The target was a PepSY domain-containing protein from Actinomycetota, possibly a single domain of it, with the sequence MEVSKKRASQLVGLSERASELCAEINGWGYRVVQRDGEDFAVTMDYRSNRINVKIKDDEVTEVTVG

The starting binder was a 125-residue nanobody, numbered sequentially along the chain rather than by an antibody scheme: QVQLVESGGGSVQAGGSLRLSCAASGNILSLEYLGWFRQGPGKEREGVASILVSERVAYYTDSVKGRFTISQDNAKNTIYLQMNSLKPEDTAMYFCAGEEPRPYGPYSGIQWDYWGRGTQVTVSS

Predicted structure:
């Protein structure tokens, strides 16, 4: 499933668990790339059906497709 | 270990309504997610509607938005799926699924640990 950038950006402000559930029901890949300032190692690939989220204080602050 | 039991399936004509129930053997507040999945003839299983148990926030696949509503009754340890304006394309075995809370990590994907045996919904034209 391809990810719409507009729909994906609407996850900003959701809790981490809520954003994960939303991605799941939409058939999107989901990964956390940063939580509370800690960066996680991620693969160097690109996927048009995956969202990458940054989390601060249990809130999505940034969403990218890749 | 939680057991999930679906009920409320049946046959209905297009345009009709059905209400599915999923009763849990234990306290549903111990679960992170609950949801409804379906598998039609010759198709892969797909998500339909899901709920984040602690927040009672629901999400739906596009094909059912506006027609289906998931709800949660904590006192009865049950979730429901109200299905309105049913179409023949909604014909499927409907499964209830759940997952317990897991530690945070960079993991992707929800690991639906518990599954019911399913209830059949058939929508005739």
């Amino acid at each position: 499933m391809e990810v719409s950038k507009k729909r994906a950006s609407q996850l900003v402000g959701l809790s981490e668990r809520a954003s994960e559930l939303c991605a799941e029901i939409n058939g999107w890949g989901y990964r956390v790339v940063q939580r509370d300032g800690e960066d996680f190692a991620v693969t160097m690939d690109y996927r048009s059906n995956r969202i990458n989220v940054k989390i601060k204080d249990d809130e999505v602050t940034e969403v990218t497709v890749g | 270990q939680v057991q999930l039991v679906e009920s409320g399936g049946g046959s209905v004509q297009a345009g009709g309504s059905l209400r599915l129930s999923c009763a849990a053997s234990g306290n549903i507040l111990s679960l992170e997610y609950l949801g409804w999945f379906r598998q039609g003839p010759g198709k892969e299983r797909e998500g339909v509607a899901s709920i984040l148990v602690s927040e009672r926030v629901a999400y739906y696949t596009d094909s059912v938005k506006g027609r289906f509503t998931i709800s949660q009754d904590n006192a009865k340890n049950t979730i429901y799926l109200q299905m309105n304006s049913l179409k023949p394309e909604d014909t499927a075995m409907y499964f209830c699924a759940g997952e317990e809370p897991r530690p945070y990590g960079p993991y992707s994907g929800i690991q639906w640990d518990y599954w019911g045996r399913g209830t059949q919904v058939t929508v005739s034209s």

The site on the target centred on a helix bearing E16, R17, A18, E20, L21, C22, E24 and I25. Around it lay the helical R7, the strand residues Y30 and V32, and the loop residues L14, S15, R35, F40 and D58. Every structure and outcome described here was computed, and no binding was measured. Each step altered the working design, the best binder up to that point, and was compared with it.

The first step, Y33L/S50Y/Y104S, changed one residue in each CDR. The starting binder had no reliable placement on the target, so the old residues had no assignable contacts. The variant was predicted to reduce affinity and was set aside. It also lacked a reliable placement, leaving no contacts to explain the decline.

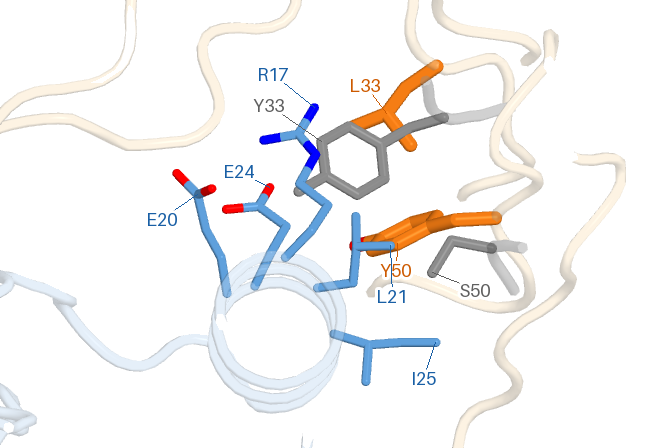
Y33L and S50Y near target R17, E20, L21, E24 and I25, with old side chains in gray, new ones in orange and target residues in blue. The close-ups each come from a single predicted structure, whose polar contacts are dashed; the text follows the consensus of the predictions, so the two can differ.

The next step, L52W/Y107L, enlarged a CDR2 side chain and removed an aromatic ring from CDR3, neither with known partners. With the working design as the baseline, it lowered predicted affinity and was dropped. The binding mode remained unresolved.

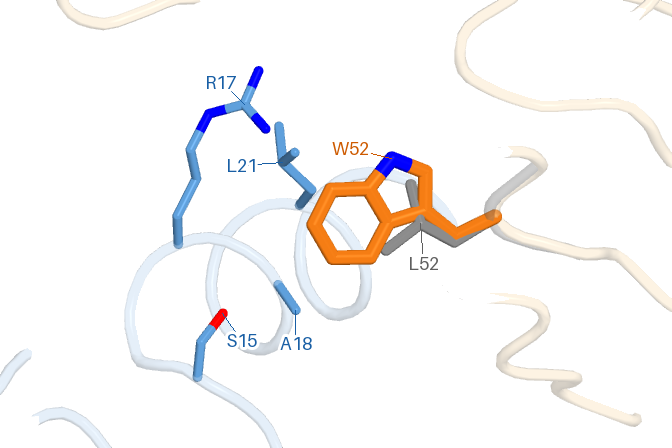
L52W near target S15, R17, A18 and L21, with the old binder laid onto the new pose.

Y33R/G105W placed a positive charge in CDR1 and a bulky ring at a flexible CDR3 glycine, again at positions without defined contacts. The binder was expected to bind worse, and the pair was discarded. No trustworthy complex emerged to suggest why.

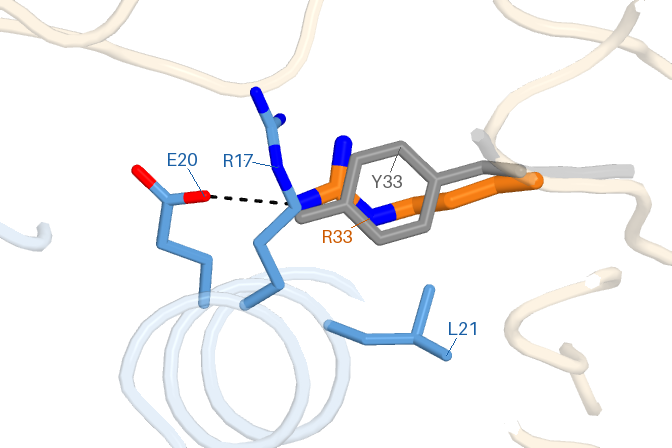
Y33R near target R17, E20 and L21.

I51A/Y107T/I110V shortened one side chain in CDR2 and two in CDR3, none with established partners. The combination was affinity-neutral in the prediction and still gave no dependable pose, so the starting sequence remained the working design.

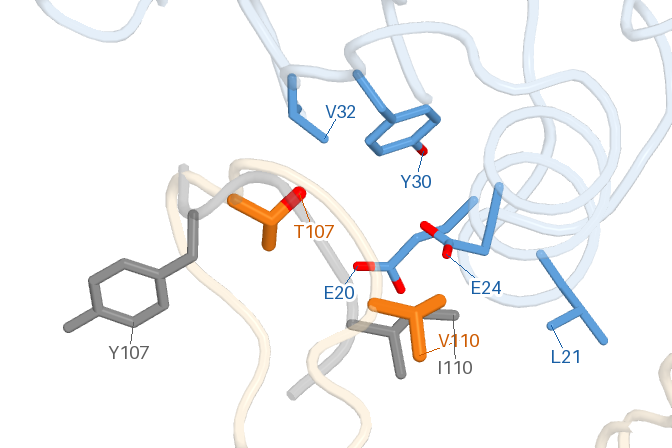
I110V and Y107T near target E20, L21, E24, Y30 and V32.

S50M/Y107P replaced a small polar residue in CDR2 with methionine and a CDR3 tyrosine with proline, neither old residue having assignable contacts. The pair raised predicted affinity greatly and became the working design. The binder now had a defined pose, in which M50 lay against target L21, E24 and I25, and P107 against target R31 and V32. Methionine plausibly covered the helix's hydrophobic face as serine could not, while proline may have stiffened CDR3, although this step could not separate their effects.

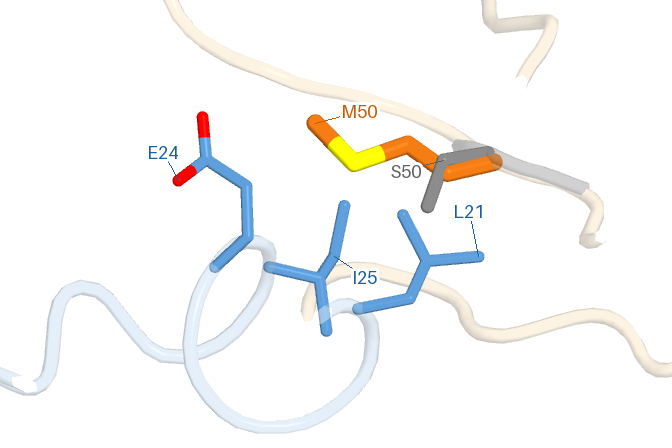
S50M near target L21, E24 and I25.

M50S/Y104R reversed the methionine substitution, removing the side chain that met target L21, E24 and I25, and replaced a CDR3 tyrosine that rested on target E16 and R17. The variant was expected to bind far worse and was rejected. The defined pose disappeared even with P107 present. Uncovering the hydrophobic face was a plausible cause, but the arginine had arrived at the same time.

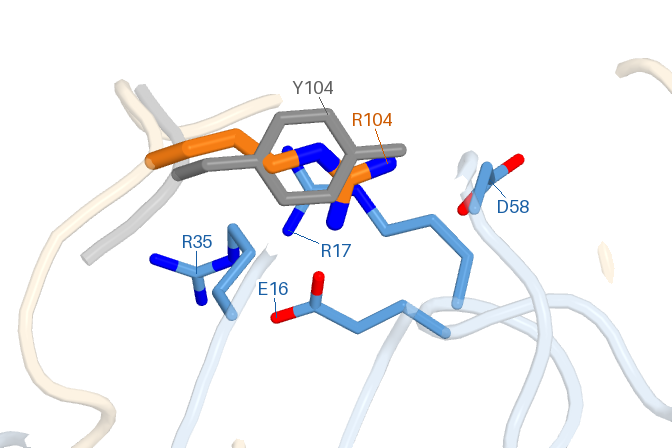
Y104R near target E16, R17, R35 and D58.

E55L/Y59S altered two CDR2 residues: E55, which hydrogen-bonded to target S15, and Y59, which spanned target A18, L21, C22 and I25. This was a strongly affinity-reducing change in the model and was not kept. The complex could no longer be placed reliably. Leucine's side chain cannot hydrogen-bond and serine offers little nonpolar surface, so either loss could have mattered.

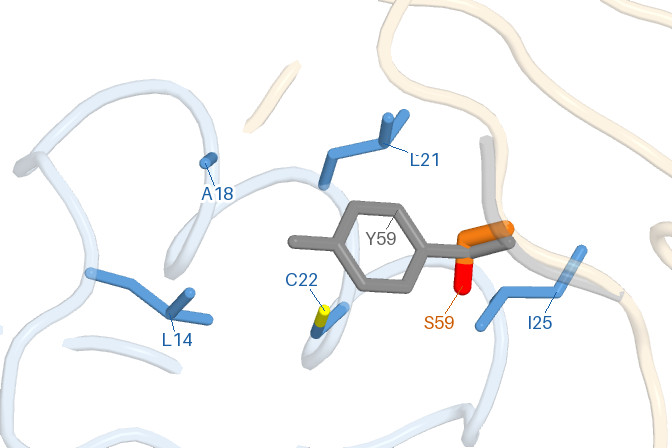
Y59S near target L14, A18, L21, C22 and I25.

Y33L was then made alone. This CDR1 tyrosine lay against target R17 and L21 and hydrogen-bonded to the backbone of R17. The substitution lowered predicted affinity sharply, and the tyrosine was retained. With leucine the pose became uncertain, suggesting that hydrophobicity was insufficient here and that the ring's reach, its hydroxyl, or both were needed.

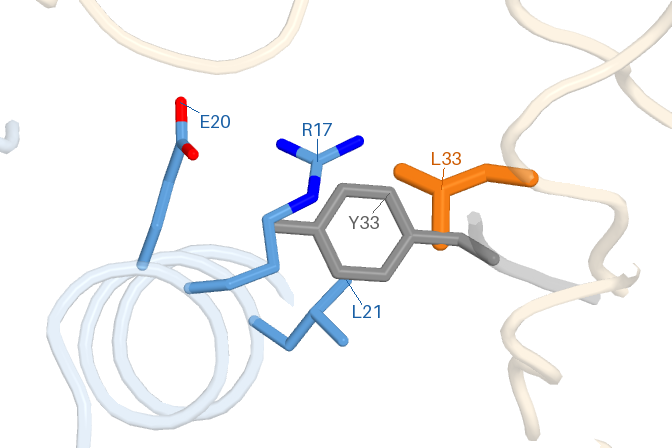
Y33L near target R17, E20 and L21.

L52V/Y104R trimmed a CDR2 leucine that touched target R17 and A18 and again replaced the tyrosine beside target E16 and R17. The binder was predicted to bind better, and both substitutions were carried forward. V52 kept the leucine's partners and added target L21. R104 stayed against target E16 and formed a salt bridge with E20, though it sat near the positive R17. Elsewhere, binder R102 lost a backbone hydrogen bond to target R17, and binder E32 approached the similarly charged target E20. The salt bridge and closer fit may together have outweighed these costs. Since arginine was tolerated here, the earlier decline with M50S/Y104R more probably reflected the missing methionine.

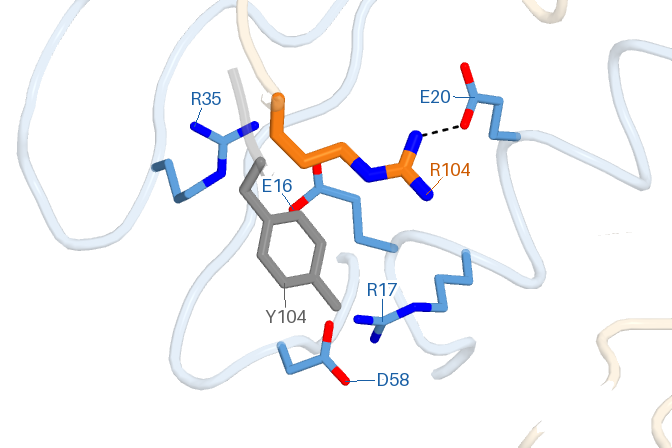
Y104R near target E16, R17, E20, R35 and D58.

E32S/G109Y changed the binder's CDR1 glutamate, which touched target R17 and lay near E20, and a CDR3 glycine that only grazed target E20. The modelled effect was a large reduction in affinity, and the pair was discarded. No dependable pose remained. Serine may have sacrificed a useful attraction to R17, or tyrosine may have crowded a position suited to glycine.

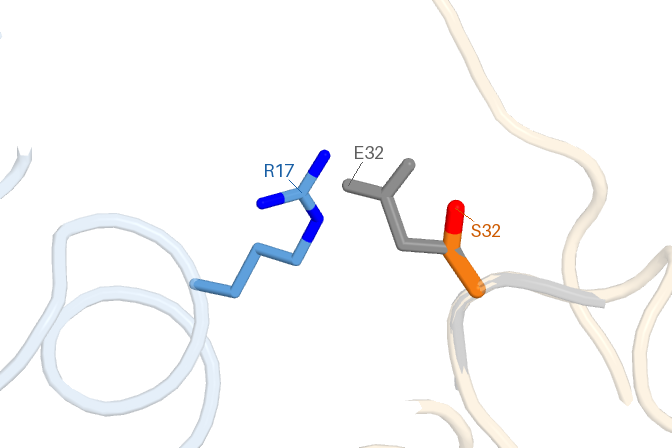
E32S near target R17, with the variant laid onto the earlier design's pose.

Y59I exchanged the ring covering target A18, L21, C22 and I25 for a branched aliphatic side chain. Relative to the working design it raised predicted affinity, and it was adopted. I59 retained all of those partners except A18, and the binder's framework residue T61 came against target I25, while R104 lost its packing with target E16 and I110 with target L21. A compact hydrophobic residue probably let this part of the binder settle closer to the helix, which also fitted the poor result of the variant containing polar S59.

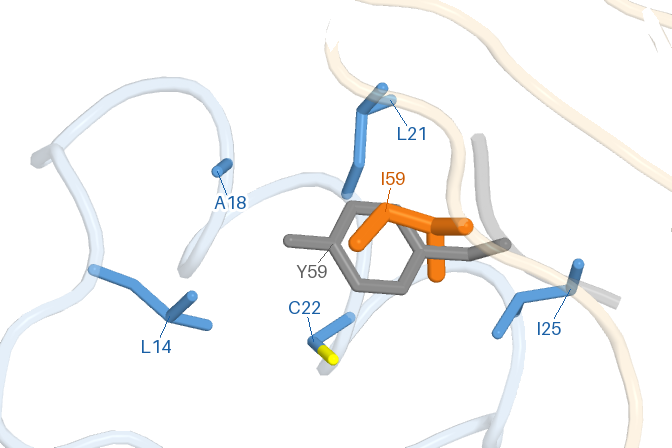
Y59I near target L14, A18, L21, C22 and I25.

V57W/E100P/G105D combined a CDR2 substitution with two in CDR3. V57 had scarcely reached target A18, E100 had no persistent partner, and the backbone of G105 hydrogen-bonded to target R35. The binder was expected to bind better, and all three were carried forward. W57 lay across target L14 and A18, P100 remained without steady contact, and D105 only brushed target F40. Binder R104 now rested on target E16 and R17 and made a backbone hydrogen bond to R35, while V52 lost contact with target A18. Added hydrophobic burial by tryptophan was a reasonable explanation, but a reshaped CDR3 could equally have contributed.

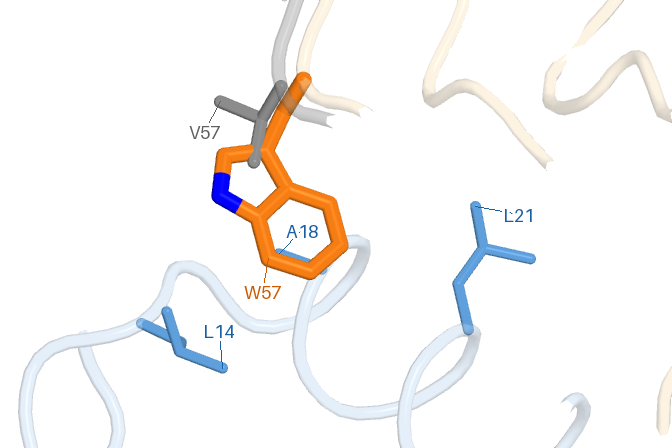
V57W near target L14, A18 and L21.

E32Y/E55L removed two acidic residues from the binder. E32 by now formed a salt bridge with target R17, while E55 hydrogen-bonded to target S15 but lay near the negative D58. The variant was predicted to be strongly affinity-reducing and was rejected. Its pose was unreliable, and any relief of repulsion from D58 evidently did not compensate. Each glutamate had now been replaced in two unfavorable variants, which suggested that their polar contacts mattered, though neither was changed alone.

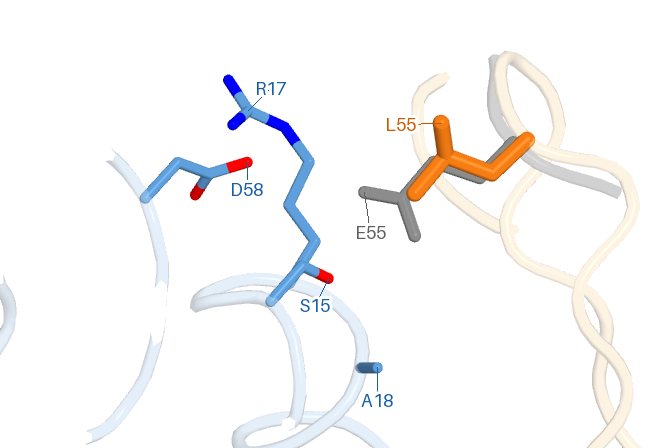
E55L near target S15, R17, A18 and D58, with the variant laid onto the earlier design's pose.

P107I replaced the CDR3 proline that sat against target V32. It lowered computed affinity markedly, and the proline stayed. I107 made no lasting contact with the target, and binder Y33 lost its packing against target E20. Because isoleucine is also nonpolar, proline's value probably lay in the loop shape it imposed, consistent with the absence of any gain in the earlier variants carrying leucine or threonine here.

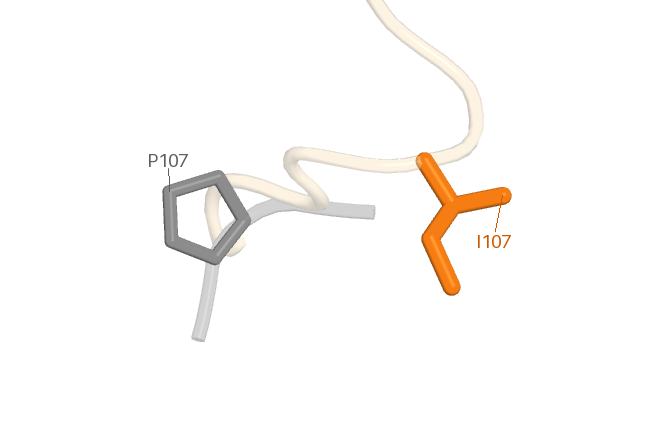
P107I, with the old binder laid onto the new pose and no target residue close enough to be drawn.

I51L/R104F changed a CDR2 residue in marginal contact with target L21, together with the arginine that formed salt bridges to target E16 and E20 and a backbone hydrogen bond to R35, despite lying near the positive R17 and R35. The binder was expected to bind far worse, and the pair was dropped. The complex lost its defined arrangement. Removing the salt bridges was a likely contributor, but the similarly aromatic tyrosine had once supported a pose at 104, so an effect of I51L could not be excluded.

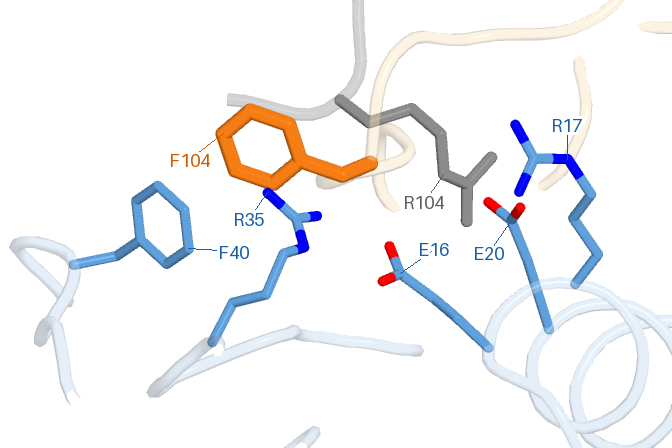
R104F near target E16, R17, E20, R35 and F40, with the variant laid onto the earlier design's pose.

W57F reduced the ring system lying on target L14 and A18. The substitution was about affinity-neutral in the prediction, and tryptophan was retained. F57 kept both contacts and added target C22, suggesting that either aromatic residue could cover this patch.

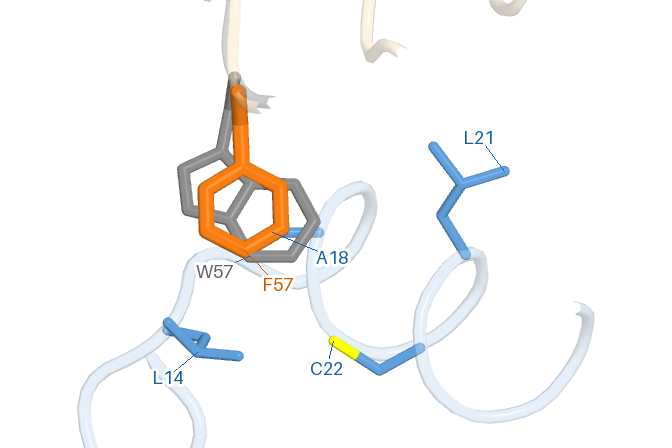
W57F near target L14, A18, L21 and C22.

The best design overall carried S50M, L52V, V57W, Y59I, E100P, Y104R, G105D and Y107P. It had a confidently modelled interface and was predicted to bind far better than the starting nanobody. Its sequence was QVQLVESGGGSVQAGGSLRLSCAASGNILSLEYLGWFRQGPGKEREGVAMIVVSERWAIYTDSVKGRFTISQDNAKNTIYLQMNSLKPEDTAMYFCAGEPPRPRDPPSGIQWDYWGRGTQVTVSS

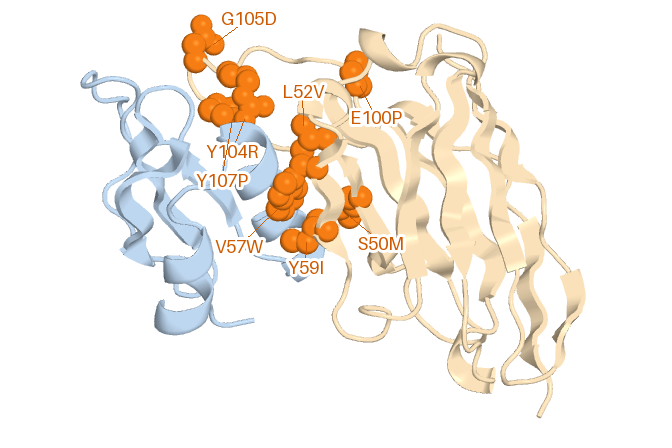
The whole final complex, with the target in pale blue, the binder in pale orange and side chains that differ from the start as orange spheres.

Taken together, the predictions favored a binder that covered the target's hydrophobic patch of L14, A18, L21, C22 and I25 with nonpolar CDR2 side chains: methionine at 50, valine at 52, tryptophan or phenylalanine at 57, and isoleucine in preference to tyrosine at 59. Around this patch they favored polar partners, with binder Y33 hydrogen-bonding to target E20 and the R17 backbone, E32 pairing with target R17, E55 with target S15, and R104 with target E16 and E20. Proline was preferred at binder position 107, against target V32. The binder's W112 and I110 against target E24, P106 against target F40 and D62 paired with target R7 completed the interface, although their individual importance was not tested.

The clearest substitutions to avoid were leucine at 33 and isoleucine at 107, each of which alone caused a large predicted loss. With less certainty, because they were made only in combination, the predictions also disfavored serine at 50 or 59, removal of the glutamates at 32 and 55, tyrosine at 109, and phenylalanine in place of R104.